# Mutating a minibinder against a UPF0102 protein

A tyrosine sits in a loop leading into a β-strand of the target, UPF0102 protein DHV07_08680 from Flavobacteriales. The 64-residue starting binder pairs its first strand with this loop and strand, and lays its helix alongside. All structures and binding outcomes here are computed, not measured.

Target sequence: METYAQGLGRWGEERALHHIVGLGWEVLARNWRRGRLEVDLVARDGPCLVLVEVKARTEPVQAGWHRMVSKAQQERLIRAARAFLAQHPDRSLDVRFDVIAVLRNRYGHRVLHTQDAFYPLIR

Starting binder: MRRRKPRVTYEGYLELPDGTERLVVAMPIEPAESDEAPIELLEDVFRFGDRIYAEIDRAERAAA

Predicted complex (target, then binder):
């Protein structure tokens, strides 16, 4: 049975997907998993492999929340990028980490897309 | 090495009476490089988006 938080997460992921499709990115995976590693969206923006963390909340939110990624999650995303590239035909892609925050409000929603939310150490 | 900078873009979507969602505002926000624009700038962007929502909602009512 789905909780409210799980439903909001799925709702946010659908809107994040719509956003990156509108940017013309090639979607490579949704809810990618390998062992304990999970990535909400994996996509290609030209020469870049982009791992996307999706955040969904109902307004109001604290300033800065829309782009925050904890150190623990950063480490998981970096490991996920490495694992994804290990099976990808083109291992020379640049890697970028983005955050897409989807905020529900009384009119509908807003999307705040932070590109390069943090810098990977694997480069 | 430091040429890639965080970039933020904003999109505002209005939910229409039929349940579909329409993009009504899209704009870049560049707070990340310069210690961020003050919190006031982000609040101004949300206020602008809210104004657009309200204007379109009013126009929808006038057309009904």
């Amino acid at each position: 049975m789905e909780t409210y938080a799980q439903g909001l997460g799925r709702w946010g992921e659908e809107r994040a997907l719509h956003h990156i499709v509108g940017l013309g990115w090639e979607v490579l995976a949704r809810n990618w998993r390998r062992g304990r590693l999970e990535v909400d969206l994996v996509a290609r923006d030209g020469p870049c492999l982009v791992l996307v963390e999706v955040k969904a909340r109902t307004e109001p939110v604290q300033a800065g929340w829309h782009r925050m990624v904890s150190k623990a999650q950063q480490e998981r995303l970096i490991r996920a990028a490495r694992a994804f590239l290990a099976q990808h035909p083109d291992r020379s892609l640049d890697v970028r980490f983005d955050v897409i925050a989807v905020l529900r409000n009384r009119y509908g929603h807003r999307v705040l897309h932070t590109q390069d939310a943090f810098y990977p150490l694997i480069r | 090495m430091r040429r890639r900078k965080p970039r933020v873009t904003y999109e505002g979507y209005l939910e229409l009476p039929d349940g579909t969602e329409r993009l009504v505002v899209a704009m870049p926000i560049e707070p990340a490089e310069s210690d961020e624009a003050p919190i006031e700038l982000l609040e101004d962007v949300f206020r602008f988006g809210d104004r657009i929502y309200a204007e379109i909602d009013r126009a929808e009512r006038a057309a009904a």

## 1. E21S

E21, on the binder's second strand, forms a salt bridge with target R15 and a hydrogen bond with target H109. Once E21S is in the sequence, predicted affinity is about unchanged. Serine only grazes both partners, suggesting that these bonds contribute little. The starting design stays.

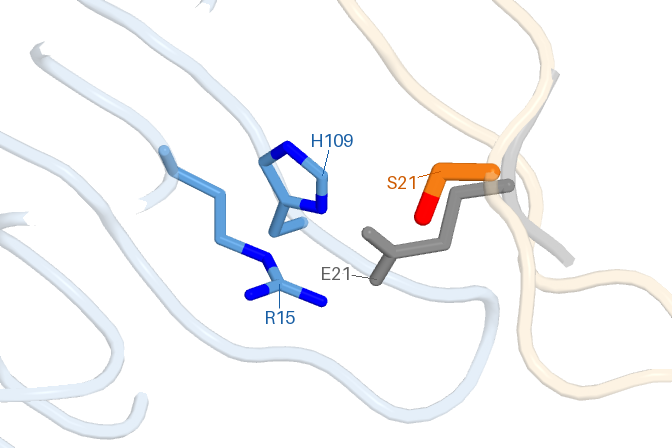
E21S, with the old side chain in gray, the new one in orange, and target R15 and H109 in blue. Each close-up shows one of several predicted models, with close polar atoms joined by dashes; the text goes by what most predictions agree on, which may be fewer bonds.

## 2. R4I

Binder loop residue R4 pairs with target D116, and its backbone hydrogen-bonds to target Y119. The predicted outcome of R4I is no real change in binding. Isoleucine loses both bonds, which may be too peripheral to matter much. R4 stays.

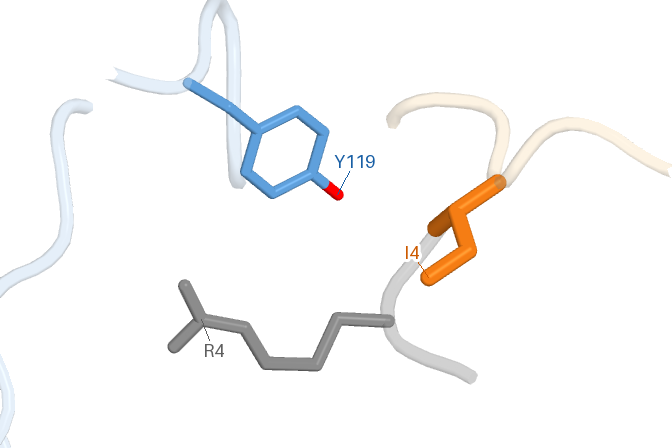
R4I near target Y119, with the old binder overlaid on the new pose.

## 3. Y10F, G12A, E15W

On the binder's first strand, Y10 hydrogen-bonds to target R110 and rests on L112, G12 grazes target H109 and R110, and E15 pairs backbones with target Y107. The computed call on Y10F, G12A and E15W: worse.

F10 loses the hydrogen bond, while W15 lies against target Y107 and G108. The binder shifts, and its F46 stops packing against target L103 and R110. These losses may outweigh new salt bridges elsewhere, but no single mutation can be blamed. None is kept.

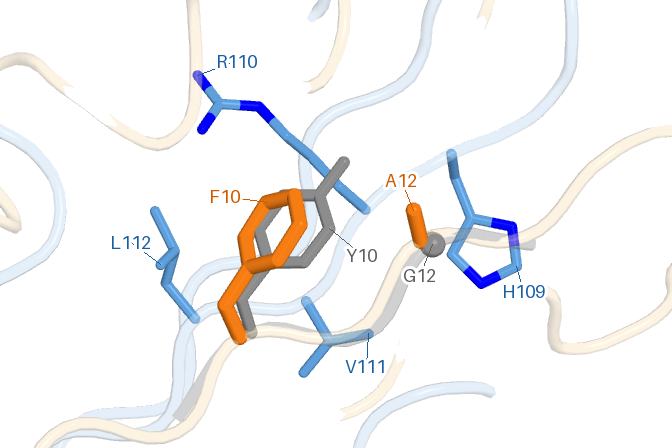
Y10F and G12A beside target H109, R110, V111 and L112.

## 4. L14Y

Binder L14, on the first strand, leans against target Y107. With L14Y made, binding is predicted to improve. Tyrosine keeps the same partner, and its ring plausibly fits an aromatic neighbor better than branched leucine does. This becomes the best design so far.

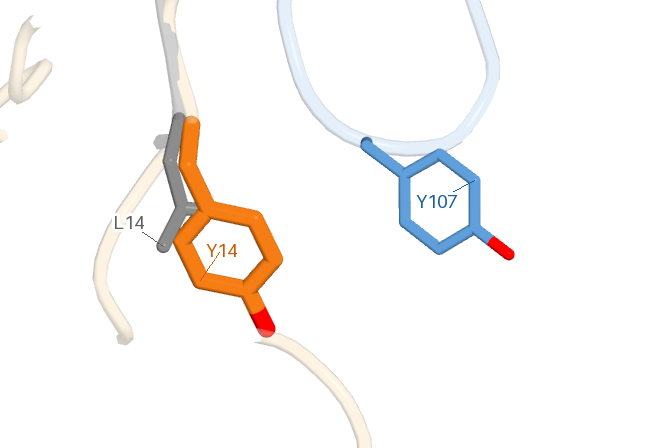
L14Y beside target Y107.

## 5. E21Q, A37Q, G49N

Binder E21 bonds to target R15 and H109, while helix residues A37 and G49 skim target R67 and R110, respectively. The prediction is that E21Q, A37Q and G49N leave binding about unchanged. Q21 keeps H109 but loses the salt bridge, and the new helix side chains seem too loosely engaged to help. The set is dropped.

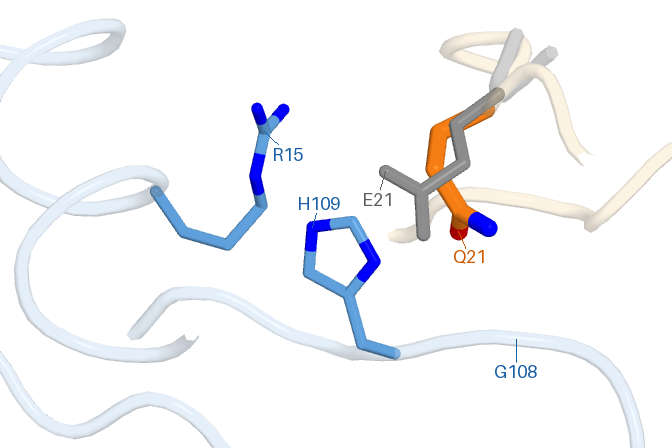
E21Q with target R15, G108 and H109.

## 6. A54E

A54, on the binder's helix, just reaches target Y107. With A54E in place, modelled affinity stays about level. Glutamate only brushes target R106 and Y107, forming no salt bridge, which may explain the lack of gain. A54 stays.

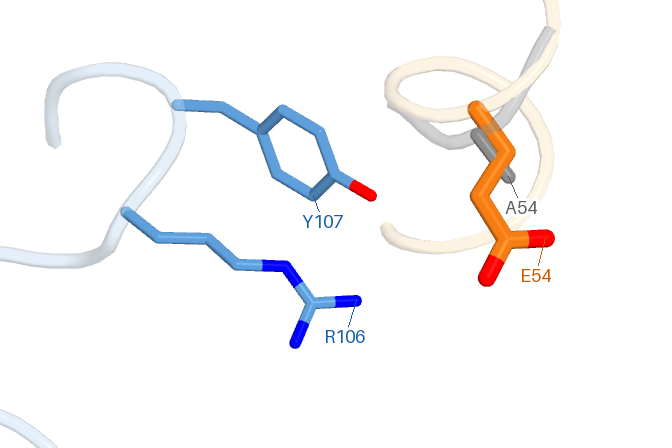
A54E near target R106 and Y107.

## 7. E21Q

Binder E21, the partner of target R15 and H109, now changes to glutamine alone. The computed outcome of E21Q is no real change in binding. The H109 contacts survive and, as with serine, the lost salt bridge appears dispensable. The mutation is not kept.

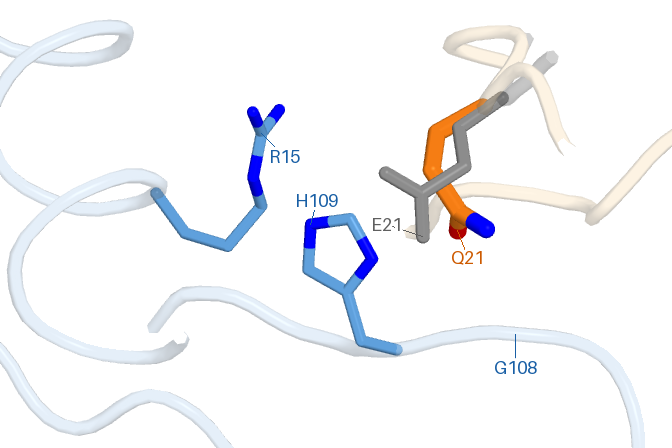
E21Q beside target R15, G108 and H109.

## 8. Y14R, F46Y, G49L, Y53F

Binder Y14 rests on target Y107. On the helix, F46 sits against target L103, R110 and L112, and G49 grazes R110. Binder Y53 touches target N105, Y107 and R110 and hydrogen-bonds to the H109 backbone. The predicted call on Y14R, F46Y, G49L and Y53F: far worse.

The binder moves. Its Y46 ends up against target Y107, R14 hardly reaches that ring, and L49 and F53 have no lasting contact. Target R110 also loses its bonds to binder Y10 and D50. Unseating the helix is a likely cause, though no mutation is isolated. All are discarded.

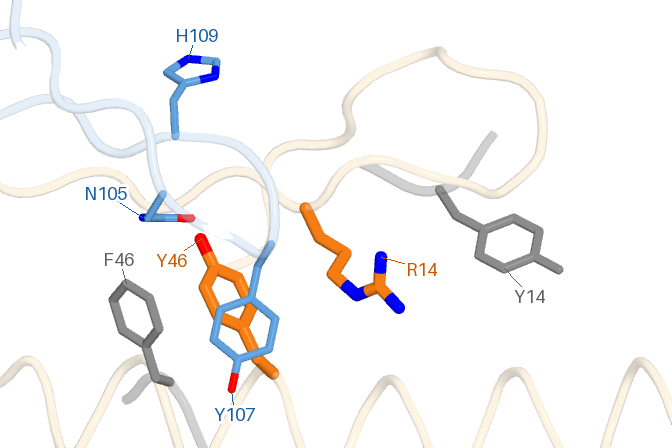
F46Y and Y14R with target N105, Y107 and H109, the old binder overlaid on the new pose.

## 9. G12Q, E15R, L42I

Binder G12 skims target H109 and R110, E15 meets target Y107 only through the backbone, and helix residue L42 grazes target H66 and L112. If G12Q, E15R and L42I are made, binding is expected to improve.

Binder R15 keeps the backbone pairing, hydrogen-bonds to the backbone of target R106 and lies along Y107 and G108. I42 settles against target H66, while Q12 stays marginal. Closer contact with either loop could explain the gain. All three join Y14 in the best design so far.

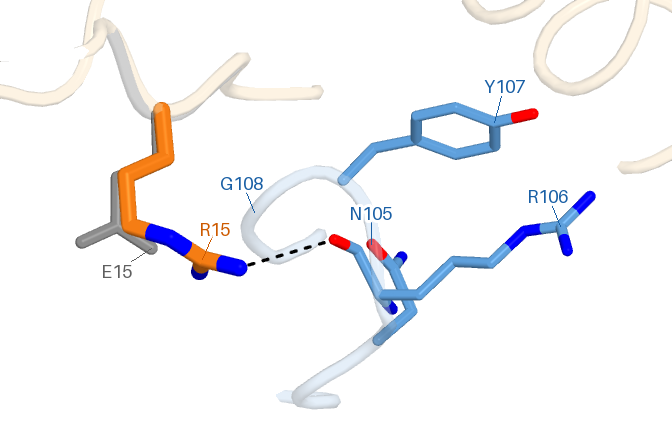
E15R with target N105, R106, Y107 and G108.

## 10. Q12R, R15E, F46Y, Y53F

Binder Q12 lies near target R110, binder R15 and Y53 hold the target's Y107 loop, and F46 covers target L103, R110 and L112. The prediction is that Q12R, R15E, F46Y and Y53F greatly weaken binding.

R12 brings positive charge close to target R110, E15 retains only backbone pairing, and Y46 and F53 lose steady contact as the binder shifts. Both large losses share F46Y and Y53F, which casts suspicion on that pair, though repulsion may contribute here. Nothing carries forward.

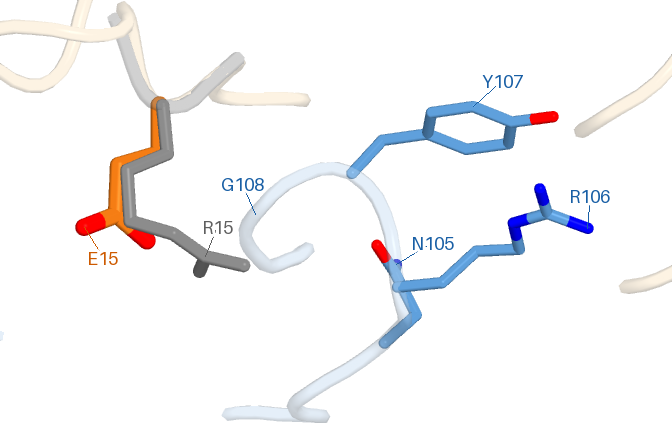
Binder mutation R15E with target N105, R106, Y107 and G108.

## 11. A54E

In the best design so far, binder A54 has no lasting target contact. Once A54E is in this sequence, predicted affinity is essentially the same. Glutamate merely brushes target Y107, probably from the rim of the interface. A54 stays.

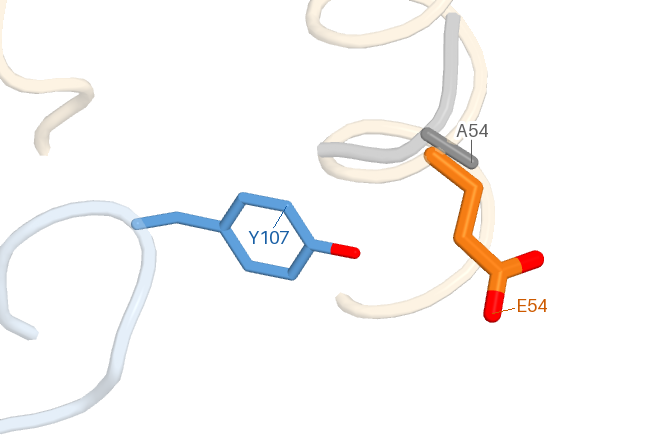
A54E near target Y107.

## 12. D35E, P38Q, F46M, A54E

On the binder's helix, D35, P38 and A54 lack stable target contacts, while F46 rests on target L103, R110 and L112. The modelled outcome of D35E, P38Q, F46M and A54E is a gain in binding.

E35 forms a salt bridge with target R67, and binder I39 and E43 gain contacts with target G64 and A63, respectively. M46 keeps only R110, while Q38 and E54 make glancing contact. Glutamate's longer reach at 35 and a resettled helix are plausible reasons, but neither is tested separately. This becomes the best design so far.

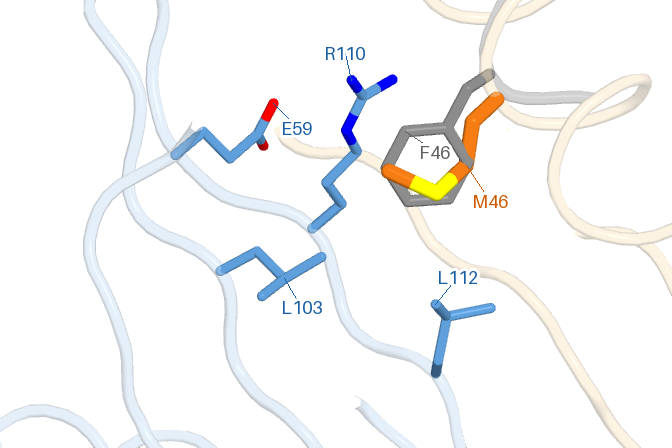
F46M among target E59, L103, R110 and L112.

## 13. R15Q, Q38E, I42A, D57W

Binder R15 and helix residue D57 touch target Y107, Q38 skims target R67, and I42 meets target H66 and L112. The computed call on R15Q, Q38E, I42A and D57W: no real difference.

E38 gains a salt bridge with R67 and W57 stays on Y107, but Q15 keeps only backbone pairing and A42 scarcely reaches its partners. Gains and losses may cancel. The set is dropped.

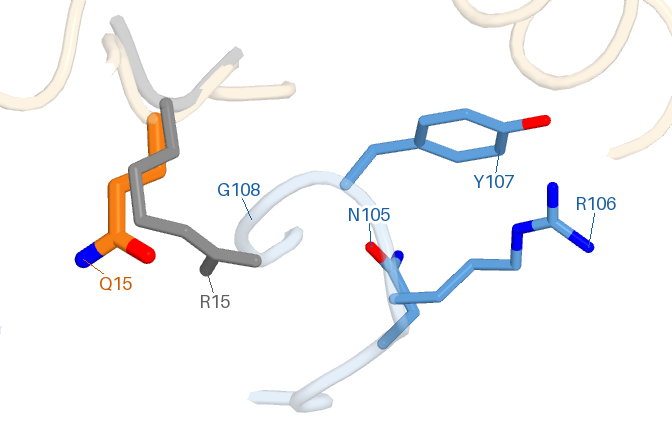
Binder mutation R15Q with target N105, R106, Y107 and G108.

## 14. Y53D

Binder Y53 lies against target N105, Y107 and R110, hydrogen-bonding to N105 and the H109 backbone. If Y53D is made, predicted binding is largely untouched. Aspartate retains only the Y107 contact, so the contacts do not explain this tolerance. The result hints that F46Y matters more than Y53F in designs 8 and 10, although the surrounding sequences differ. Y53 stays.

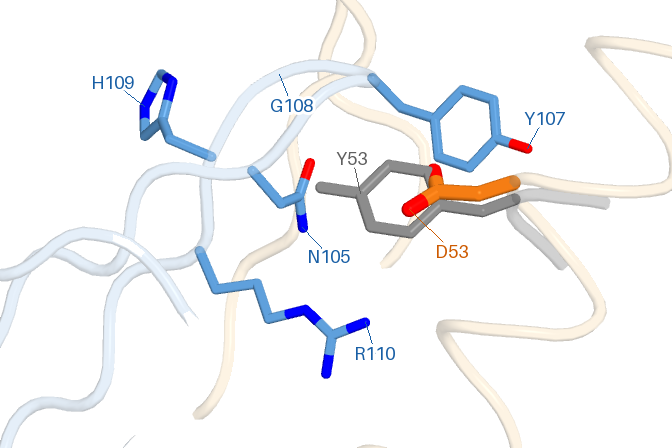
Y53D with target N105, Y107, G108, H109 and R110.

## 15. M46K

Binder M46 lies against target R110 and shares a backbone hydrogen bond with it. The prediction is that M46K leaves binding about unchanged. Lysine preserves both contacts despite its positive charge, perhaps because its flexible chain can mimic methionine. M46 stays.

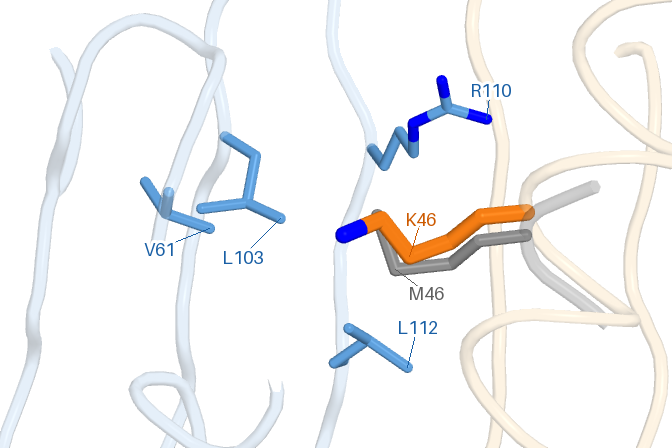
M46K among target V61, L103, R110 and L112.

## 16. E54Q

Binder E54 makes slight contact with target Y107. With E54Q in the sequence, computed affinity hardly moves. Glutamine touches just as lightly, suggesting that charge matters little here. E54 stays.

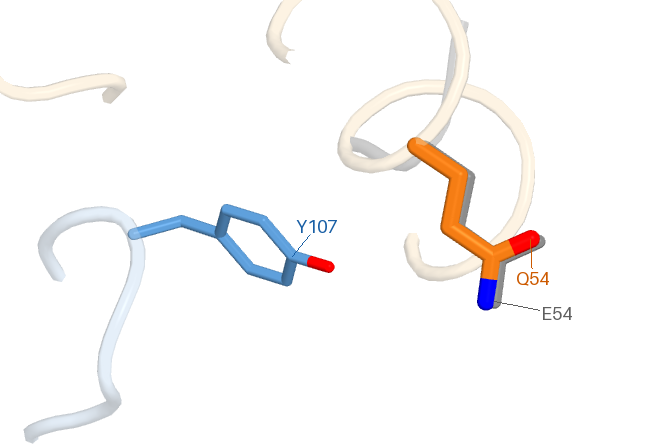
E54Q near target Y107.

## What the predictions favor

Design 12 is the overall best, carrying G12Q, L14Y, E15R, D35E, P38Q, L42I, F46M and A54E. It is predicted to bind far better than the start, with a confidently modelled interface.

Final binder: MRRRKPRVTYEQYYRLPDGTERLVVAMPIEPAESEEAQIELIEDVMRFGDRIYEEIDRAERAAA

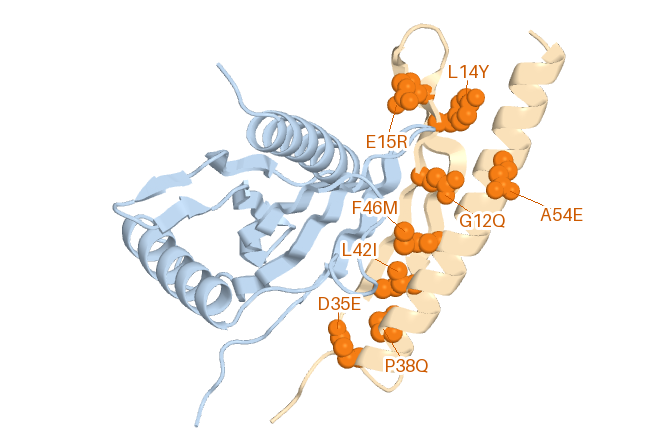
The final complex, with the target in pale blue, the binder in pale orange and side chains that differ from the start as orange spheres.

The predictions favor a binder strand whose positions 7, 9, 11, 13 and 15 pair backbones with target Q115, H113, V111, H109 and Y107. Tyrosine at binder 14, against target Y107, is the only gain traced to one mutation. Arginine at 15 along the same loop, glutamate at 35 facing target R67 and isoleucine at 42 against target H66 are favored as members of groups.

Around target R110, the favored designs keep binder Y10 for its hydrogen bond, D50 for its salt bridge, and phenylalanine or methionine at 46 for packing, with lysine also tolerated. Binder positions 4, 21 and 54 accept the substitutions tried. The predictions disfavor sets that shift the binder and break its contacts with R110: those containing F46Y with Y53F, and Y10F with G12A and E15W. Arginine at binder 12, close to that same positive charge, is also suspect.